Q: The target is tartrate dehydratase subunit alpha from Paenibacillaceae: MDDLLNRLPRDKHDFERVNDLKKLDKEELILLIPNLLMWLQDINWPIAIEISKLLLTIPEEVIPYVKDVLQGDDDIWKEWYLRYFVMHLPIELRQQLQEQIQRIAYKPTKGEKIEEVHITARELLGN

The starting minibinder is: MSANSTLYLRNEAGELVEASEAMRAAVYELSQAPVGRSRTVEIDGKRYKLRRFNDDGGDPAVSISPFSDPFNINYVAIRDGRFHLLDHYR

Predicted structure:
């Protein structure tokens, strides 16, 4: 485990390490999901898009963590996970998040309205 | 709002294209908002998520993510009243 943790990006510009993570097998990458998801807290960090694409290679294993974020209190994270992960899921996997997406779309909290997360959720449902 | 400052963005093919006046105005307006502010805009029938941030040098910046292709993000800083595309963010 410590060897895998040493392969994580060192800063928001560390494209070299993100590219090296593509060489991990699926089982190794799954162990890093919680750490990699922390980089999606700000999509304006340059490596965030590449990390999102990496996580989309193991989408089913990421979904439980995304569900937790969508039920949590960080509305900015919700927006990024919807836009940069959920919108790119196969339809059958997206269905596992249907309840959370519908709640945000039609019963948004004050914070979700301020960050306009409900607009993104509604867009997802119109697919 | 500076009427003479032109905003160029990269399209899905990677080509620089002059942004519409509506997009330029929306980006400039958001660049004046508090850091972290997000806005959804609709321009010419297409929807975009704009987000206010600071670039590495602390200058006001805006990211532009289309709903049709969210990964095609443009990052634009505002420096001395002019738009600067931040290609190193991609």
């Amino acid at each position: 485990m410590d060897d895998l943790l040493n392969r994580l990006p060192r800063d928001k510009h560390d494209f070299e390490r993100v590219n090296d993570l593509k060489k991990l097998d699926k089982e190794e990458l799954i162990l890093l999901i919680p750490n990699l998801l922390m980089w999606l807290q700000d999509i304006n960090w340059p490596i965030a898009i590449e990390i999102s694409k990496l996580l989309l290679t193991i989408p089913e294993e990421v979904i439980p963590y995304v569900k937790d974020v969508l039920q949590g209190d960080d509305d900015i994270w919700k927006e990024w996970y919807l836009r940069y992960f959920v919108m790119h899921l196969p339809i059958e996997l997206r269905q596992q998040l249907q309840e959370q997406i519908q709640r945000i779309a039609y019963k948004p909290t004050k914070g979700e309205k301020i960050e306009e997360v409900h607009i993104t959720a509604r867009e997802l449902l119109g697919n | 709002m500076s009427a003479n400052s032109t905003l160029y963005l990269r399209n899905e093919a990677g080509e620089l294209v002059e942004a519409s006046e509506a997009m330029r105005a929306a980006v400039y307006e958001l660049s004046q908002a508090p850091v972290g502010r997000s806005r959804t805009v609709e321009i010419d029938g297409k929807r975009y998520k704009l987000r206010r941030f600071n670039d590495d040098g602390g200058d006001p910046a805006v990211s532009i993510s289309p709903f049709s292709d969210p990964f095609n993000i443009n990052y634009v800083a505002i420096r001395d009243g002019r738009f600067h595309l931040l290609d190193h963010y991609r």

A: All structures and binding outcomes here are computed predictions, with no experimental backing.

Q: Binder Y89 rests against target P46. With Y89→I, is the binder predicted to hold on more firmly?

A: No, less firmly. The mutant cannot be placed reliably on the target, so its contacts are unknown. Isoleucine may be a poor substitute for the broad aromatic ring.

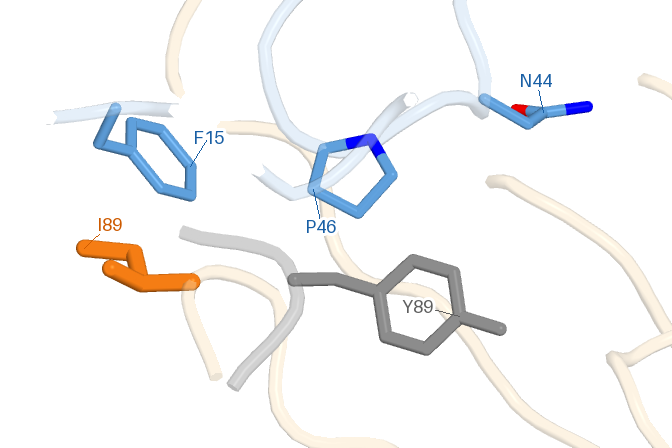
Y89→I near target F15, N44 and P46, with the old side chain gray, the new one orange and target residues blue. Only one of the repeated predictions is pictured each time, with dashes for its possible hydrogen bonds; a bond that most other predictions lack is treated as absent in the text.

Q: Binder D56, in a loop, forms a salt bridge with target K12 and a hydrogen bond with H13. What affinity change is expected for D56→P?

A: A large decrease, and the binding position is uncertain. Proline has no charge to pair with lysine and may also distort the loop.

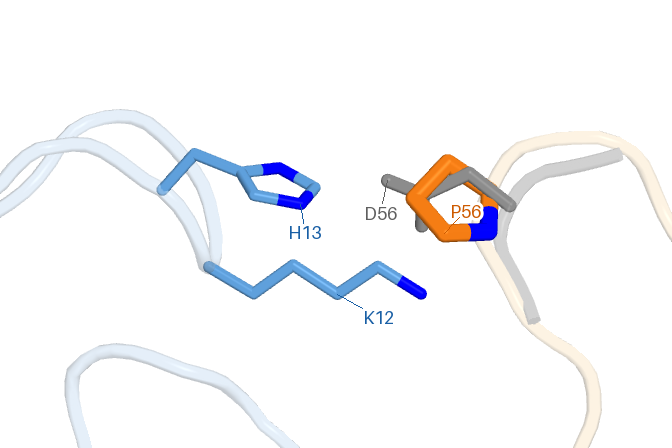
D56→P near target K12 and H13.

Q: Binder F53 lies against target N44. Combine F53→Y with D56→K, at the aspartate facing target K12 and H13: stronger, weaker or unchanged?

A: Predicted weaker, again without a dependable placement. Losing the acid could explain both position 56 results, but this pair's effects cannot be separated.

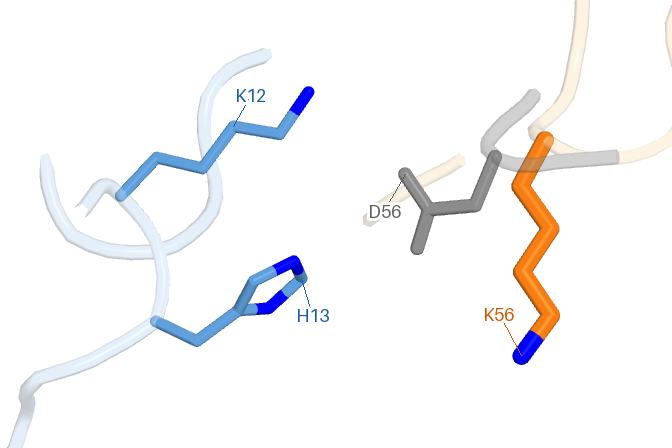
D56→K near target K12 and H13.

Q: Binder R51 leans on target W80. Should we expect R51→Q to improve binding?

A: Yes, improvement is expected, and this becomes the parent sequence. Glutamine still touches W80, while binder R37 gains a salt bridge and S38 gains backbone hydrogen bonds with target E115. A shorter, neutral side chain may let that strand settle closer.

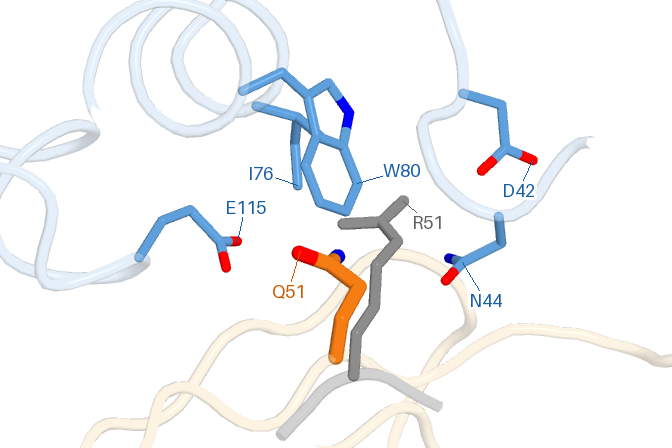
R51→Q near target D42, N44, I76, W80 and E115.

Q: Binder S63 hydrogen-bonds to target N44, and F71 sits among target I49, S52, K53, L56, Y84 and H88. Do S63→L and F71→Y give a firmer predicted hold?

A: Yes, and both are carried forward. L63 packs against N44. Y71 keeps most of the ring's contacts and adds hydrogen bonds to target S52 and the Y84 backbone. Extra nonpolar surface or the new hydroxyl could be responsible.

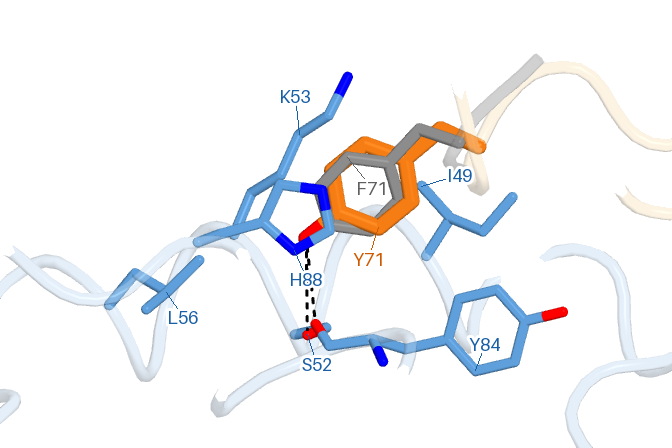
F71→Y near target I49, S52, K53, L56, Y84 and H88.

Q: Binder T40 hydrogen-bonds to target E116 through both backbone and side chain, and touches I119. Binder Y75 bonds to the target's I43 backbone and touches N44. How is affinity expected to change with T40→L plus Y75→A?

A: It falls sharply. L40 loses the side-chain bond, A75 makes no lasting contact, and binder R37 and S38 lose their earlier bonds to target E115, though S38 forms another. Either edit could contribute.

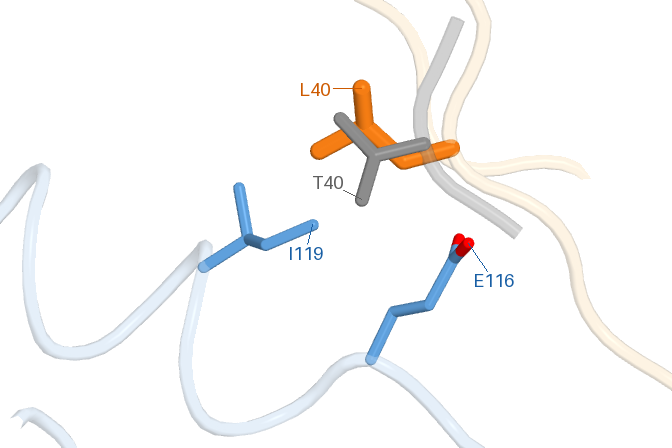
T40→L near target E116 and I119.

Q: Binder F53 still lies against target N44. Is F53→Q a stronger binder, a weaker one or no different?

A: Predicted stronger, so it joins the parent sequence. Q53 hydrogen-bonds to the target's D42 backbone, binder Q51 also bonds to D42, and L63 meets target W45, although Y75 leaves I43 and N44. An amide probably suits this polar loop better than a phenyl ring.

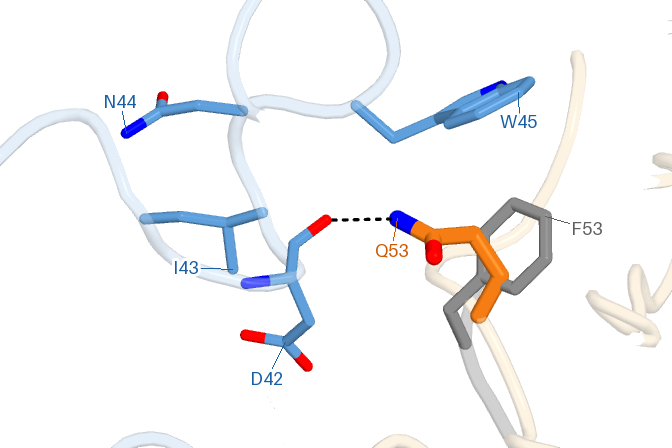
F53→Q near target D42, I43, N44 and W45.

Q: Binder R82 has no steady contact with the target. Should we expect R82→V to help?

A: No, expect a decline. Valine makes no contact either, yet binder Q51 and Q53 lose their bonds to target D42. Any effect is presumably indirect.

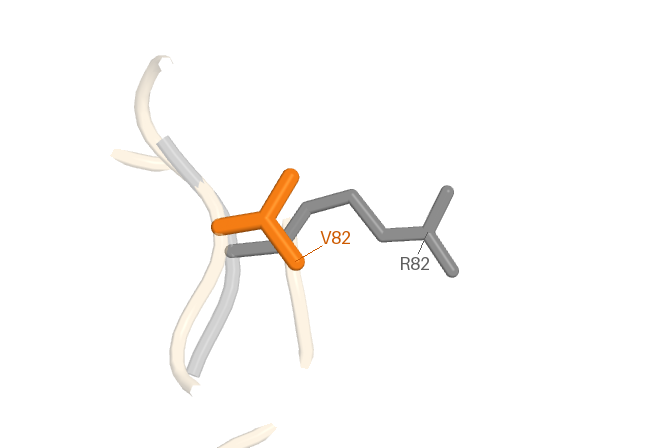
R82→V, with no target residue close enough to draw.

Q: Binder Q51 bonds to target D42, and F67 touches target M87, T120 and E123. With Q51→Y and F67→R, is the predicted grip firmer?

A: No, far looser. Y51 leaves D42 for target E79, R83 and Y84, while R67 forms a salt bridge with E123 but loses T120. The new contacts apparently fail to repay the old, though this pair alone cannot assign the cost.

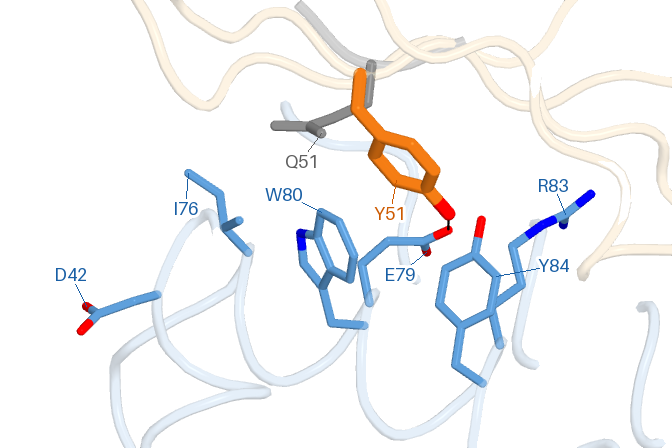
Q51→Y near target D42, I76, E79, W80, R83 and Y84.

Q: Binder A77 makes no lasting target contact. What is the expected affinity change for A77→S?

A: A decrease. Serine also stays clear of the target, while binder Q51 loses target D42 and L63 loses W45. The contacts do not reveal why.

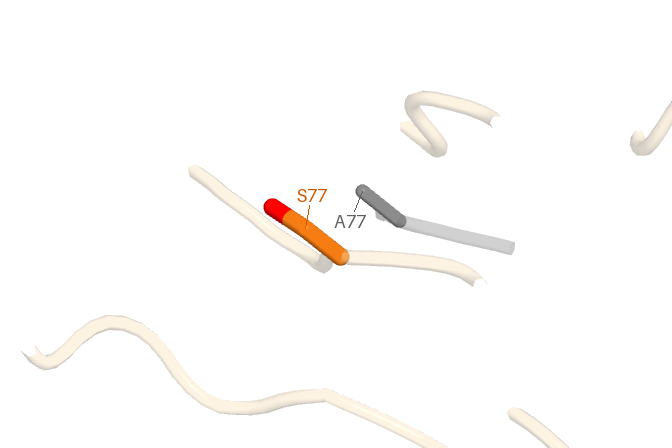
A77→S, with no target residue close enough to draw.

Q: Binder R47 forms a salt bridge with target E123. Where does R47→I fall: stronger, weaker or unchanged?

A: Much weaker, as modelled. Isoleucine only grazes E123, and binder Q51 and Y89 lose hydrogen bonds to target D42 and E50. The charge pair probably helps anchor the binder.

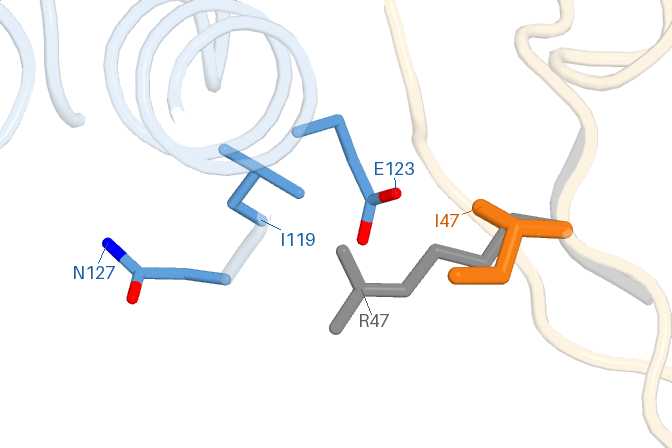
R47→I near target I119, E123 and N127.

Q: Binder T40 bonds to target E116 and touches I119. Should we expect an improvement from T40→S?

A: No, a decline is expected. Serine keeps the same contacts, so they do not explain it. Threonine's branched side chain may pack better or steady the strand.

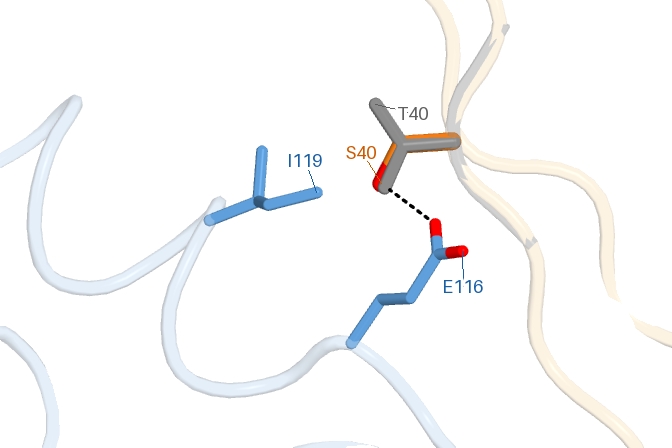
T40→S near target E116 and I119.

Q: Take Q51→Y alone, at the binder glutamine bonded to target D42. Is the predicted hold firmer?

A: No, far less firm. Tyrosine hydrogen-bonds to target E79 and R83 and lies against W80 and Y84, but abandons D42. This edit suffices for a large loss without F67→R. Since glutamine also beats arginine here, a compact amide seems the better fit.

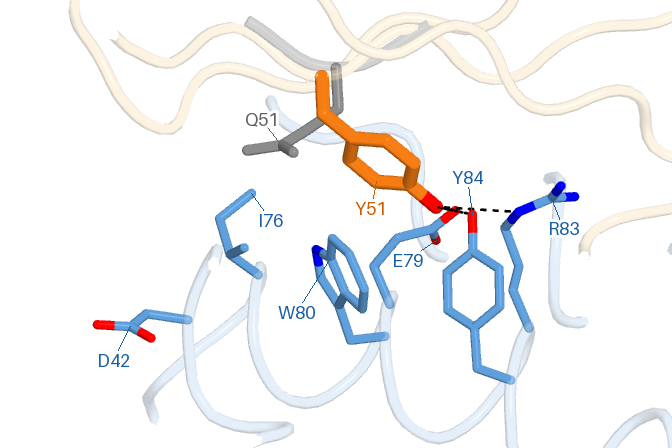
Q51→Y near target D42, I76, E79, W80, R83 and Y84.

Q: Binder Y75 now rests on target W45. What affinity change is expected for Y75→L?

A: A decrease. Leucine still touches W45, so the contacts give no clear reason. A flat ring may simply match tryptophan better.

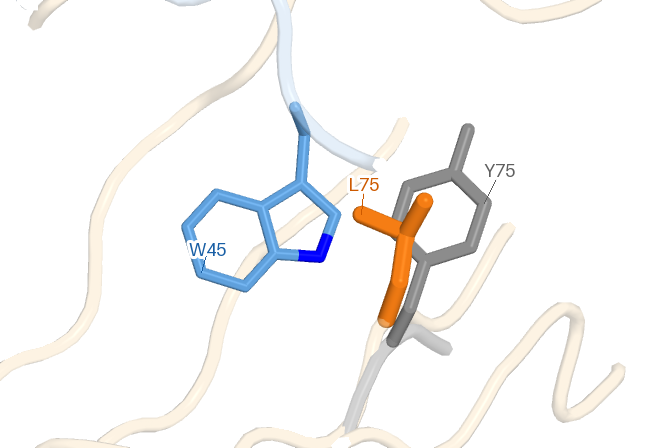
Y75→L near target W45.

Q: Consider T40→V, at the binder threonine contacting target E116 and I119. Stronger, weaker or no change?

A: Predicted much weaker. Valine keeps the backbone bond and the I119 contact but loses the side-chain bond to E116, and binder Y71 loses its bond to target Y84. With serine costing less, the hydroxyl appears to matter most and the branched shape second.

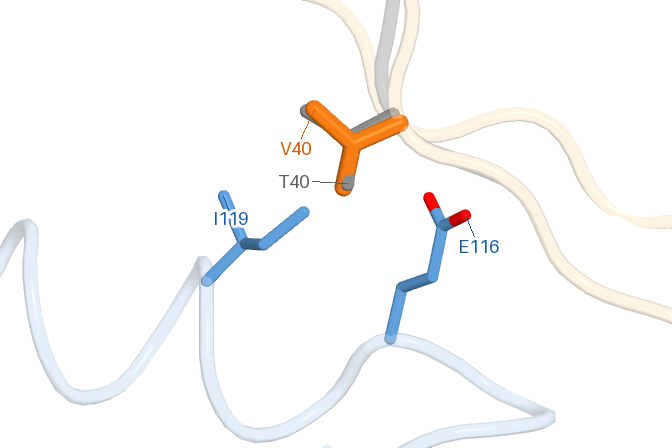
T40→V near target E116 and I119.

Q: Binder R47 pairs with target E123. Should R47→H be expected to improve the binder?

A: No, expect a decline. Histidine makes no steady target contact. Like isoleucine, it lacks arginine's reach and dependable positive charge, which probably explains both losses.

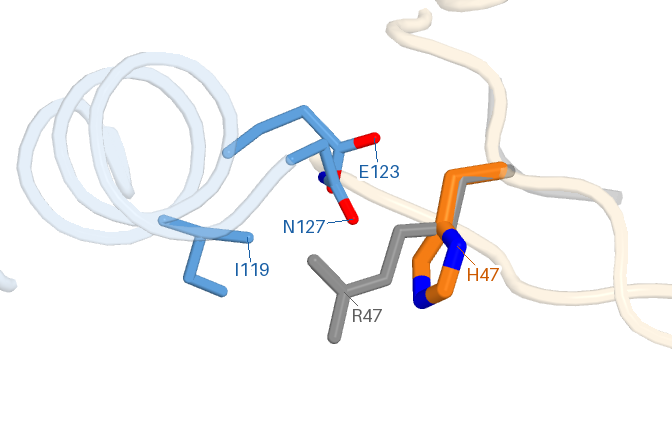
R47→H near target I119, E123 and N127.

Q: Which design is best overall?

A: The one carrying R51→Q, F53→Q, S63→L and F71→Y. Its interface is modelled with confidence, and it is predicted to bind far better than the start: MSANSTLYLRNEAGELVEASEAMRAAVYELSQAPVGRSRTVEIDGKRYKLQRQNDDGGDPAVLISPFSDPYNINYVAIRDGRFHLLDHYR

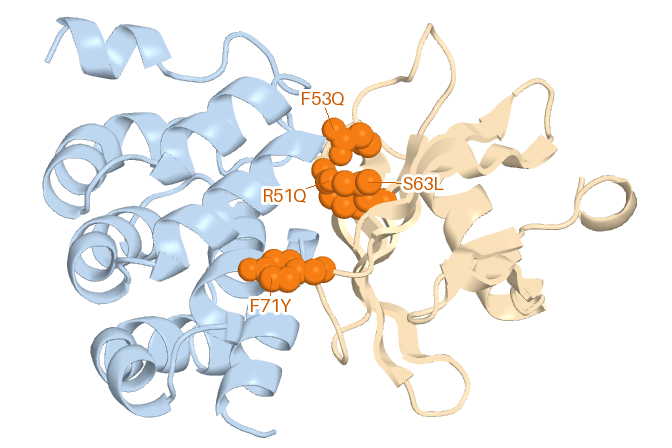
The final complex, with the target pale blue, the binder pale orange and side chains that differ from the start as orange spheres.

Q: What does this target want from a binder?

A: The predictions favor polar partners for its acidic residues: binder R37 and S38 at target E115, threonine at binder 40 for E116, arginine at 47 for E123, and glutamines at 51 and 53 for D42. Binder K49 pairs with target E79, though no edit tests it.

They also favor rings and nonpolar side chains over the target's hydrophobic surface. Binder L63, I73, Y75 and Y89 gather on target W45, while Y71 lies against target I49, K53, Y84 and H88. L63 and Y71 are supported only as a pair.

The predictions argue against aliphatic replacements for binder T40, R47, Y75 or Y89, and against tyrosine at 51. Even serine at 40 and histidine at 47 fall short. Binder D56 seems worth keeping, although its early target contacts are absent from the final model, and the edits at A77 and R82 show that positions away from the interface can still cost predicted affinity.